Our target is an acyl carrier protein from Eubacteriales, or possibly one domain of it: MLACSNVILNNKEVRISIFNGGITNMDKKEILKMILDNLEIEDDLGFDAELDKLEQWDSMAVIAFIAFADDKFNKSISVSNIKSCRTIGDLVDLLL

We start from this antibody Fv: VH: QVQLVQSGAEVKKPGASVKVSCKASGYTYTGYSIHWVRQAPGQGLEWMGETFFEVDYSTYNEKFKGKATMTRDTSTSTAYMELSSLRSEDTAVYYCTIRTRLGRVLQYWGQGTLVTVSS VL: DIVMTQTPLSLSVTPGQPASISCRSSQSLLRSNGNSRLEWYLQKPGQSPKLLIYKASNRFSGVPDRFSGSGSGTGFTLKISRVEAEDVGVYYCFQSSPFTQTFGGGTKLEIK

Computed backbone of the complex, before any changes:
Amino acid sequence: MLACSNVILNNKEVRISIFNGGITNMDKKEILKMILDNLEIEDDLGFDAELDKLEQWDSMAVIAFIAFADDKFNKSISVSNIKSCRTIGDLVDLLL
Amino acid sequence: QVQLVQSGAEVKKPGASVKVSCKASGYTYTGYSIHWVRQAPGQGLEWMGETFFEVDYSTYNEKFKGKATMTRDTSTSTAYMELSSLRSEDTAVYYCTIRTRLGRVLQYWGQGTLVTVSS
Amino acid sequence: DIVMTQTPLSLSVTPGQPASISCRSSQSLLRSNGNSRLEWYLQKPGQSPKLLIYKASNRFSGVPDRFSGSGSGTGFTLKISRVEAEDVGVYYCFQSSPFTQTFGGGTKLEIK
């Protein structure tokens, strides 16, 4: 295991590493799948999917995402941060 | 059978505060939110904000930030809305309503609470 | 915030005749699955509001089939095919974005 923290999501252990010139060991595709699972979205959506087009993206989903970010990524995300997001990819970026 | 029972009518002077309660009964599922809706005399419905019952979090219509404080007590299945620094323009009927998790619509409504603010 | 504009402000309808109420939103309410996040509520005199239509066109359980909703995106219509005396009240459209949610200004339906 690299000298970094581990994150467990959906009974999977993932590593987050601190390395020069690279994205963490959890790539954006893995984070995307975690977000879709958290929101109970079964569709195979990409990073460009617009949040305001998703029927699942309502006020409860926003709160669920905030709780998810805190529990799984140790990230403190505000409603203000989420209001500036247009796509699922923008949500992924909040968790990097 | 789901019921929302609100506290009784209130008469207040300008500058006072009021706390309206909304007790939910007859439901068994978590993951719902309680919304507050205002209706001034002869006027339409105005969304004020919502409180999530299982998560202590509330969102507000910007118009009511600093005026309204929405809370809940899970042990009594009761939501509260407190209005501060009352003005005559705050005279209205205040409704609570549940947005259900699965239906995601304002399905159950309280009977309304009249708050009258007069000098 | 999404502004919801209803027209007309009021209408008087002879019993048995149709009625039509319009609602427009300042932003599209359309979702990728083709649904629009638009609801219709009726507040009868002296009563709390009651849900009629959700997702722009779906009648809620127990709502008579003379009520129908149509429209998508930014323009929506509630129709009553044959108005009855019990239909008197104020009709509201409602949008439920994940942030500020908004009622339309209301349309009062009267029997003439």
């Amino acid at each position: 295991m690299l000298a970094c923290s581990n994150v467990i999501l959906n009974n999977k252990e993932v590593r987050i590493s601190i390395f020069n010139g690279g994205i963490t060991n959890m790539d954006k595709k893995e984070i995307l799948k975690m977000i879709l699972d958290n929101l109970e979205i079964e569709d195979d959506l990409g990073f460009d999917a617009e949040l305001d087009k998703l029927e699942q993206w309502d006020s409860m989903a926003v709160i669920a995402f905030i709780a998810f970010a805190d529990d799984k990524f140790n990230k403190s995300i505000s409603v203000s941060n989420i209001k500036s997001c247009r796509t699922i990819g923008d949500l992924v970026d909040l968790l990097l | 059978q789901v019921q929302l029972v609100q506290s009784g009518a209130e008469v207040k002077k300008p500058g006072a505060s009021v706390k309206v309660s909304c007790k939910a009964s007859g439901y068994t599922y978590t993951g719902y939110s309680i919304h507050w809706v205002r209706q001034a005399p002869g006027q339409g419905l105005e969304w004020m904000g919502e409180t999530f019952f299982e998560v202590d979090y509330s969102t507000y219509n910007e118009k009511f930030k600093g005026k309204a404080t929405m809370t809940r007590d899970t042990s009594t299945s009761t939501a509260y809305m407190e209005l501060s620094s009352l003005r005559s323009e705050d005279t209205a009927v205040y409704y609570c309503t549940i947005r259900t998790r699965l239906g995601r619509v304002l399905q159950y409504w309280g009977q309304g609470t009249l708050v009258t603010v007069s000098s | 915030d999404i502004v919801m504009t209803q027209t007309p402000l009021s209408l008087s309808v002879t019993p048995g005749q149709p009625a039509s109420i319009s609602c427009r939103s300042s932003q599209s309410l359309l979702r990728s699955n083709g649904n629009s996040r638009l609801e219709w509520y009726l507040q009868k005199p002296g009563q709390s509001p009651k849900l009629l239509i959700y997702k722009a066109s779906n009648r809620f359980s127990g709502v008579p089939d003379r009520f129908s909703g149509s429209g998508s995106g930014t323009g929506f219509t509630l129709k009553i095919s044959r108005v009855e005396a019990e239909d008197v009240g104020v009709y509201y459209c409602f949008q439920s974005s994940p942030f500020t949610q908004t009622f339309g200004g209301g349309t009062k339906l009267e029997i003439k």

Numbering runs sequentially along each chain. Antibody residues carry VH or VL, and all others belong to the target. Every structure and binding outcome here is a computer prediction, not a measurement.

The site has a polar side and a greasy side. VL loops meet the stretch from Asp52 to Asp58, while the second VH loop lies against Ser59, Met60 and Ile63. VL Phe99 rests on Val62, Val79, Ile82 and Lys83. Each round mutates the current lead and is judged against it.

## Round 1: VL 99

We change VL Phe99 to Lys, and predicted binding is sharply reduced. The model can no longer place the antibody reliably. A flexible, positive side chain is probably a poor substitute for a ring on this largely hydrophobic patch, especially beside Lys83.

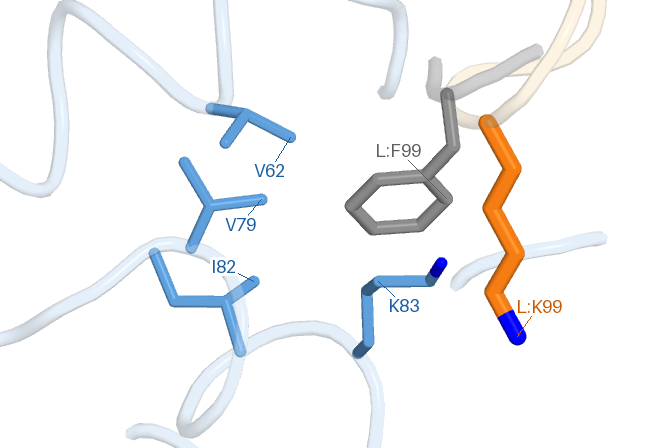
VL Phe99 (gray) to Lys (orange), overlaid on the earlier pose, with the target's Val62, Val79, Ile82 and Lys83 in blue. Here and below, any dashes link polar atoms that lie close in one sampled model; the text follows the consensus of the predictions, so the two can differ.

## Round 2: VL 99

VL Phe99 to Leu also greatly reduces predicted binding, leaving no trustworthy pose. Leucine is hydrophobic, but branched rather than flat, which suggests that shape matters here.

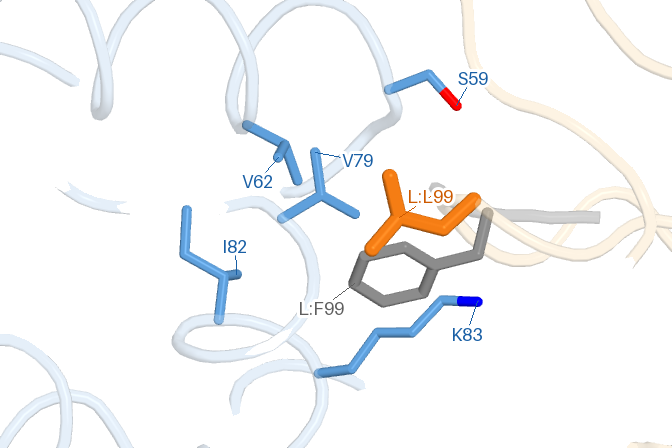
VL Phe99 to Leu, with Ser59, Val62, Val79, Ile82 and Lys83.

## Round 3: VL 97

With VL Ser97 to Gly, predicted binding is improved. The serine had no stable contact and the glycine only grazes Ser59, but neighbouring VL Pro98 now packs against Trp57. Glycine's small size and backbone freedom may let the loop settle. This becomes the current lead.

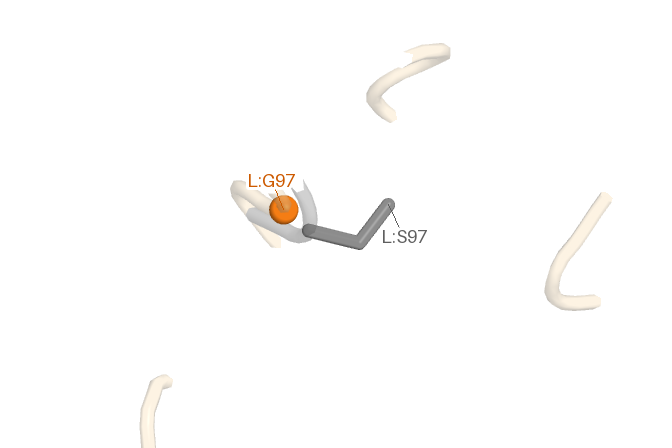
VL Ser97 to Gly, with no target residue near enough to show.

## Round 4: VL 99

Next is VL Phe99 to Glu, and predicted binding is heavily reduced. Again no dependable pose emerges. Glutamate could in principle pair with Lys83, but it seems unable to replace the ring's packing on two valines and an isoleucine.

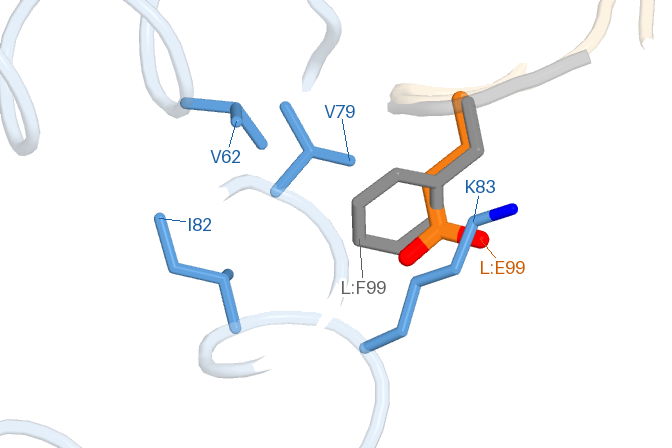
VL Phe99 to Glu, overlaid on the earlier pose, with Val62, Val79, Ile82 and Lys83.

## Round 5: VL 33, 97 and 99

Combining VL Asn33 to Asp, VL Gly97 to Ala and VL Phe99 to Asn leaves predicted binding much reduced. The pose becomes uncertain. Losing the ring could be enough, but we also put a negative charge where VL Asn33 hydrogen-bonded to Glu55, so the cause is unresolved.

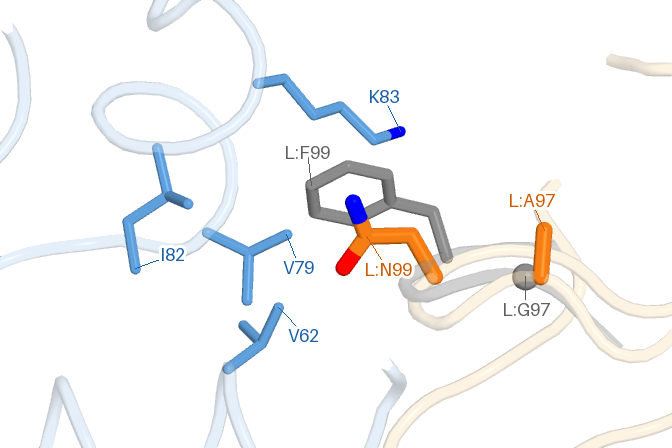
VL Phe99 to Asn and VL Gly97 to Ala, overlaid on the earlier pose, with Val62, Val79, Ile82 and Lys83.

## Round 6: VL 97

VL Gly97 to Thr reduces predicted binding. The light touch on Ser59 disappears and nothing replaces it. A branched side chain may restrict a loop that benefits from glycine's freedom.

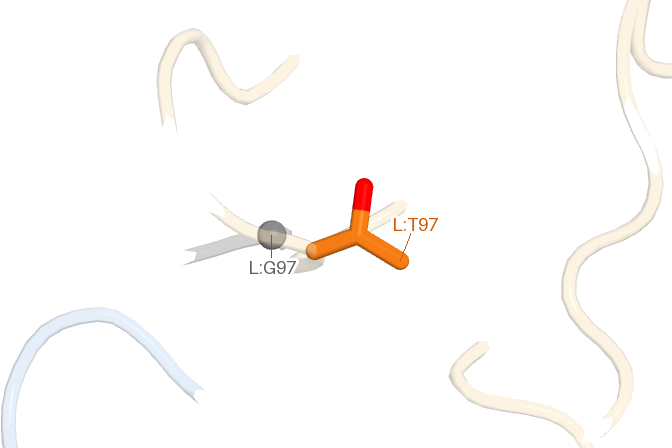
VL Gly97 to Thr, with no target residue in drawing range.

## Round 7: VL 31

Changing VL Arg31 to Leu improves predicted binding. Leucine keeps the packing on Lys53 and Glu55 but gives up a hydrogen bond to the Asp52 backbone, and VL Arg37 loses one to the Glu55 backbone. Those contacts don't explain the gain, though removing a positive charge beside Lys53 may help. We carry the leucine forward.

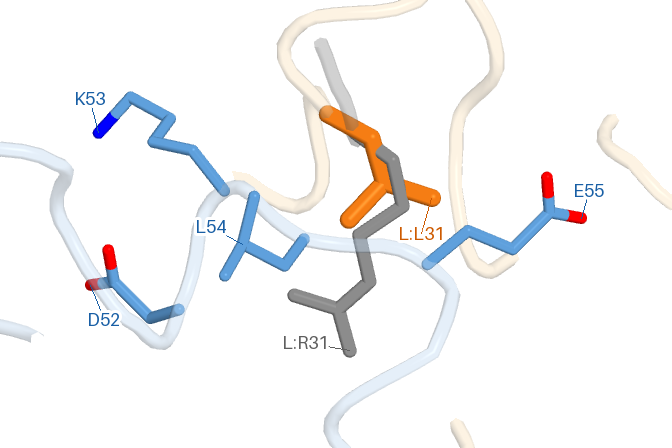
VL Arg31 to Leu, with Asp52, Lys53, Leu54 and Glu55.

## Round 8: VH 50

For VH Glu50 to Tyr, predicted binding is strongly reduced. A hydrogen bond to Ser59 gives way to simple packing. VH Arg101 also loses a salt bridge to Glu40, and a few new contacts elsewhere don't compensate. Ser59 appears to prefer a carboxylate partner to a bulky ring.

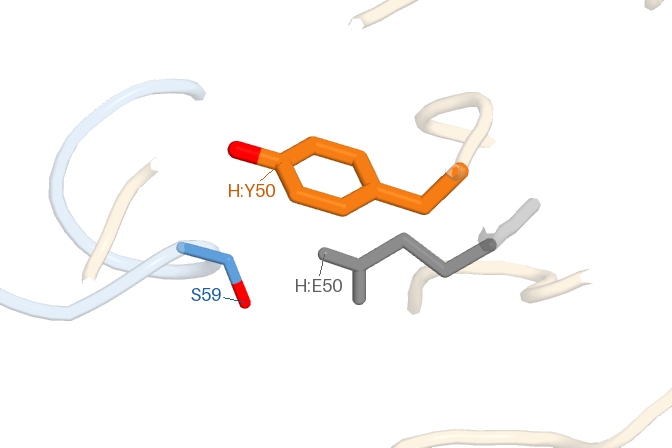
VH Glu50 to Tyr, beside Ser59.

## Round 9: VH 32 and 101, VL 97

Together, VH Tyr32 to Thr, VH Arg101 to Tyr and VL Gly97 to Met reduce predicted binding. VH 32 still just brushes Met60, VH 101 loses its Glu40 salt bridge, and the methionine packs against Asp52. Losing the arginine or the glycine could outweigh the added VL contacts with Glu55, but we can't separate the effects.

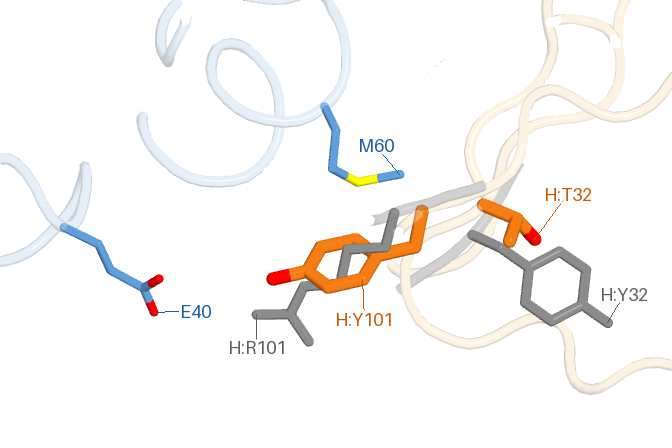
VH Arg101 to Tyr and VH Tyr32 to Thr, with Glu40 and Met60.

## Round 10: VH 32

VH Tyr32 to Trp leaves predicted binding essentially unchanged. The faint contact with Met60 goes, as do VH Arg101's bridge to Glu40 and VL Ser32's packing on Lys53. None seems critical, and we keep the tyrosine.

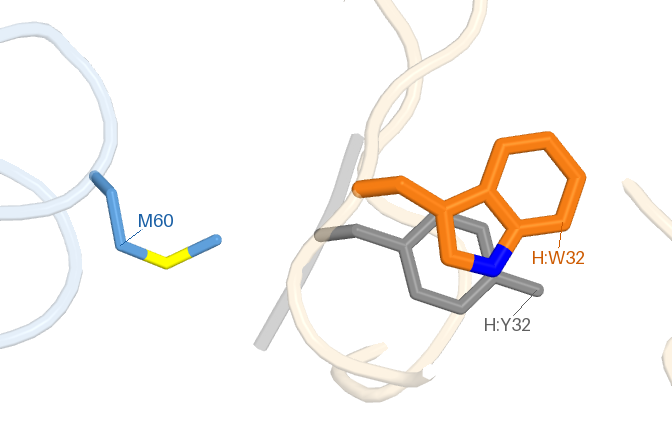
VH Tyr32 to Trp, near Met60.

## Round 11: VH 99 and 100, VL 96

Now we make VH Arg99 to Tyr, VH Thr100 to Asn and VL Ser96 to Asn, and predicted binding is greatly improved. None of the old residues held a stable contact. The tyrosine hydrogen-bonds to Asp58 and packs on Asp58 and Met60, while VH Asn100 skims Met60 and VL Asn96 makes no lasting contact. VH Arg101 leaves Glu40 and packs on Met60 and Ala61.

Tyrosine suits this spot, offering a hydroxyl to the acid and a ring to the methionine, but its share of the gain is untested. All three mutations enter the current lead.

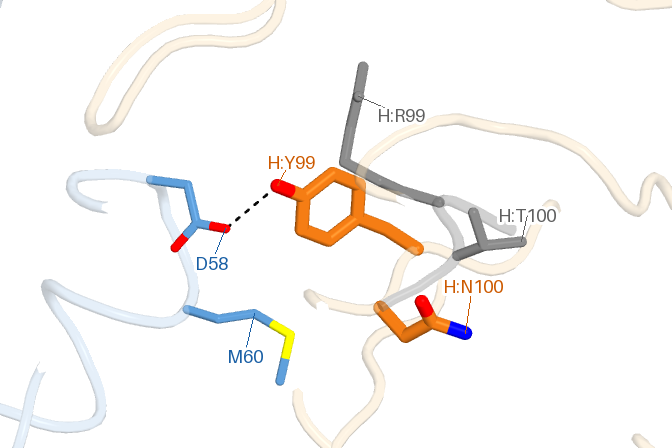
VH Arg99 to Tyr and VH Thr100 to Asn, with Asp58 and Met60.

## Round 12: VH 52

After VH Phe52 to Tyr, predicted binding is about the same. The ring still covers Met60 and Ile63, though no longer Ser59. The hydroxyl brings no apparent benefit, and phenylalanine stays.

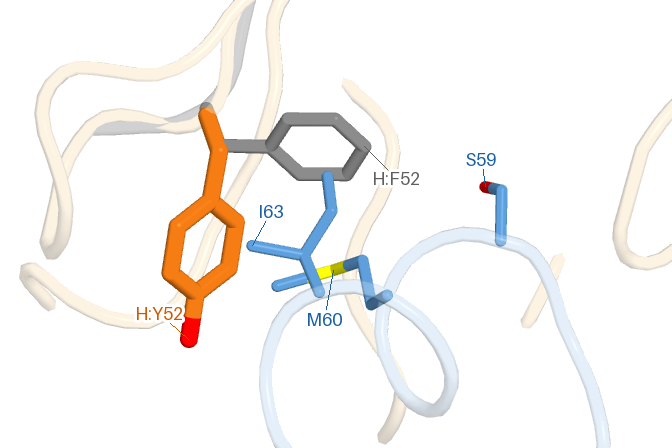
VH Phe52 to Tyr, with Ser59, Met60 and Ile63.

## Round 13: VH 57

VH Tyr57 to Leu makes little difference to predicted binding. Leucine holds Ile63 and lets go of Val79, so a smaller hydrophobic group seems sufficient here. The current lead retains tyrosine.

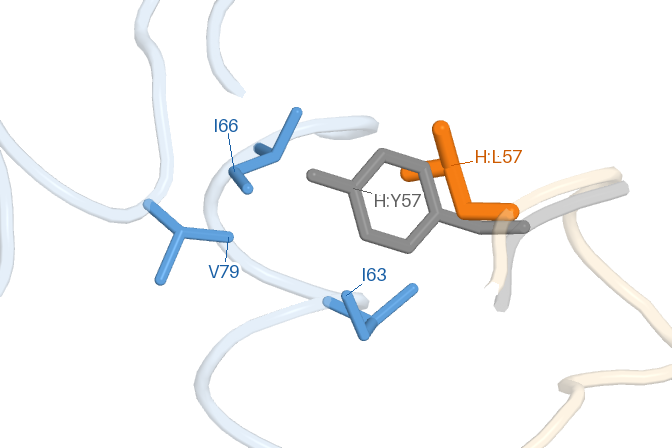
VH Tyr57 to Leu, with Ile63, Ile66 and Val79.

## Round 14: VH 59, 101 and 104

With VH Thr59 to Val, VH Arg101 to Phe and VH Arg104 to His, predicted binding is sharply reduced. In the current lead, both arginines form salt bridges with Asp58. VH Arg101 also hydrogen-bonds to the backbones of Leu39 and Gln56, and VH Arg104 to that of Glu55.

Phenylalanine keeps no steady contact, histidine manages only a hydrogen bond to Asp58, and valine loses a slight touch on Ile63. VH Tyr99's packing goes too. Dismantling the charged network is the likely cause, though no single mutation is isolated.

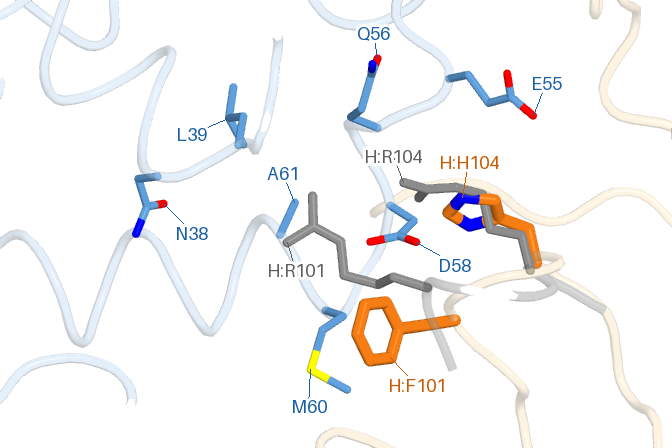
VH Arg101 to Phe and VH Arg104 to His, with target residues including Leu39, Glu55, Gln56 and Asp58.

## Round 15: VL 30, 31 and 97

VL Leu30 to Met, VL Leu31 to Pro and VL Gly97 to Asp reduce predicted binding by a wide margin. Methionine packs on Asp52 and proline adds Leu54, while aspartate loses the touch on Ser59. VL Ser32 switches its backbone hydrogen bond from Lys53 to Asp52, and VH Arg104 loses the Glu55 backbone. Proline may reshape the loop, or the new acid may sit badly by this acidic surface.

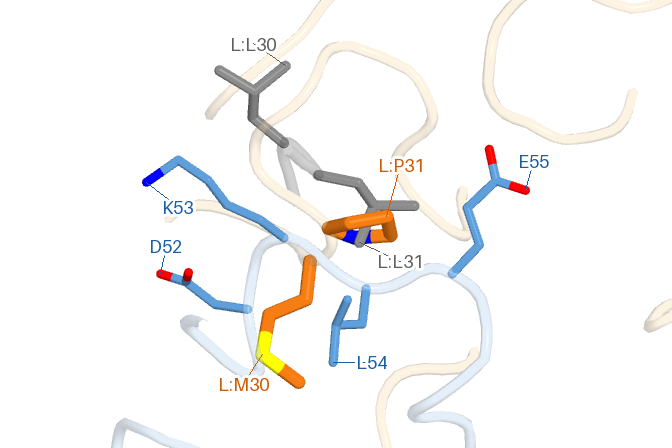
VL Leu31 to Pro and VL Leu30 to Met, with the old binder overlaid on the new pose, beside target residues Asp52 to Glu55.

## Round 16: VL 99

We try VL Phe99 to His, and predicted binding is roughly unchanged. Histidine keeps Val62, Ile82 and Lys83, losing only Val79. Set beside lysine, leucine and glutamate, it suggests that a flat ring matters more than hydrophobicity alone. We stay with phenylalanine.

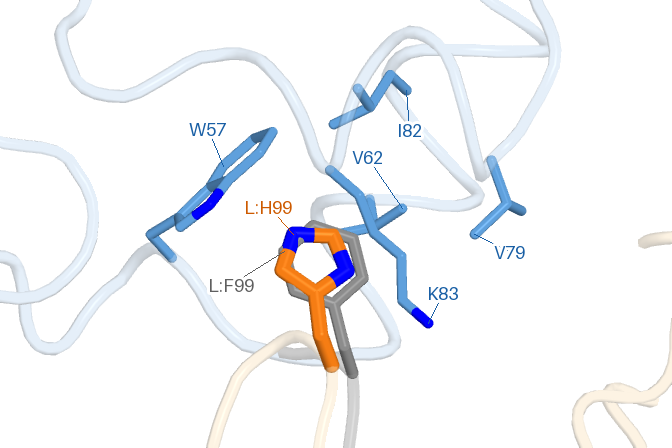
VL Phe99 to His, with Trp57, Val62, Val79, Ile82 and Lys83.

## Round 17: VL 30

Predicted binding holds level for VL Leu30 to Tyr. Either residue only grazes Asp52 and Lys53, although VL Ser32 stops packing on Lys53. The position looks peripheral, and leucine remains.

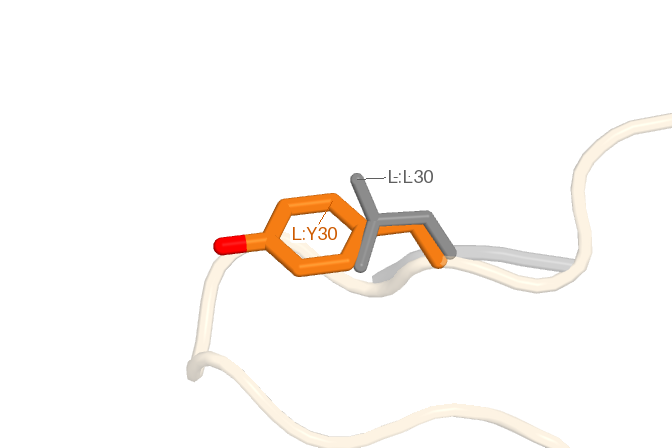
VL Leu30 to Tyr, with no target residue close enough to appear.

## Round 18: VL 97

Repeating VL Gly97 to Thr on the current lead again reduces predicted binding. Threonine finds no stable partner. Despite a couple of new contacts elsewhere, VL Pro98 loses Trp57, VL Phe99 loses Ile82, and VH Arg104 loses the Glu55 backbone. Glycine probably works by letting its neighbours fit.

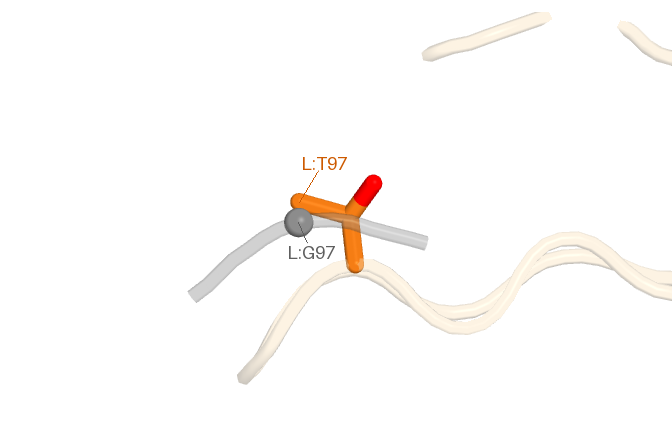
VL Gly97 to Thr, with no target residue nearby to draw.

## The design and its target

The best design comes from round 11 and carries VH Tyr99, VH Asn100, VL Leu31, VL Asn96 and VL Gly97. Its modelled interface is confident, and predicted binding is greatly improved over the start.

Its sequence is: VH: QVQLVQSGAEVKKPGASVKVSCKASGYTYTGYSIHWVRQAPGQGLEWMGETFFEVDYSTYNEKFKGKATMTRDTSTSTAYMELSSLRSEDTAVYYCTIYNRLGRVLQYWGQGTLVTVSS VL: DIVMTQTPLSLSVTPGQPASISCRSSQSLLLSNGNSRLEWYLQKPGQSPKLLIYKASNRFSGVPDRFSGSGSGTGFTLKISRVEAEDVGVYYCFQNGPFTQTFGGGTKLEIK

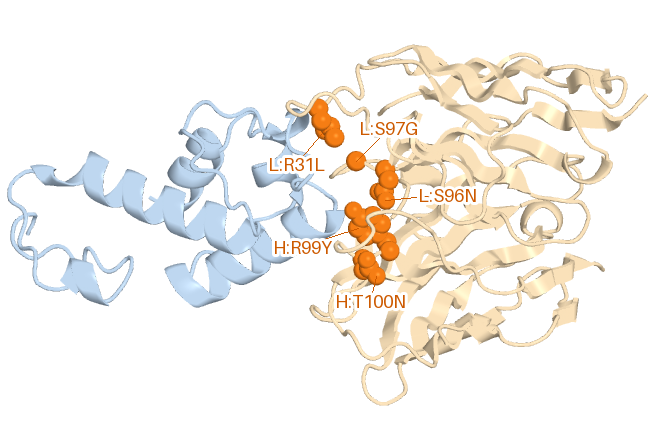
The final complex, with the target pale blue, the binder pale orange and side chains that differ from the start as orange spheres.

So what does this target want? On the polar side, the predictions favor positive charges and hydrogen-bond donors. VH Arg101, VH Arg104 and VH Tyr99 surround Asp58, though their roles were tested only in combinations. VL Asn33 and VL Lys55 meet Glu55, while VL Ser32 and VL Arg37 hold the nearby backbone. Ser59 is better served by glutamate than tyrosine at VH 50, and Lys53 by leucine than arginine at VL 31.

On the greasy side, they favor a flat ring at VL 99, with glycine at VL 97. Ile63 accepts either tested ring at VH 52, and tyrosine or leucine at VH 57. The changes they warn against are a non-aromatic residue at VL 99, added bulk at VL 97 or VH 50, and stripping the arginines from around Asp58.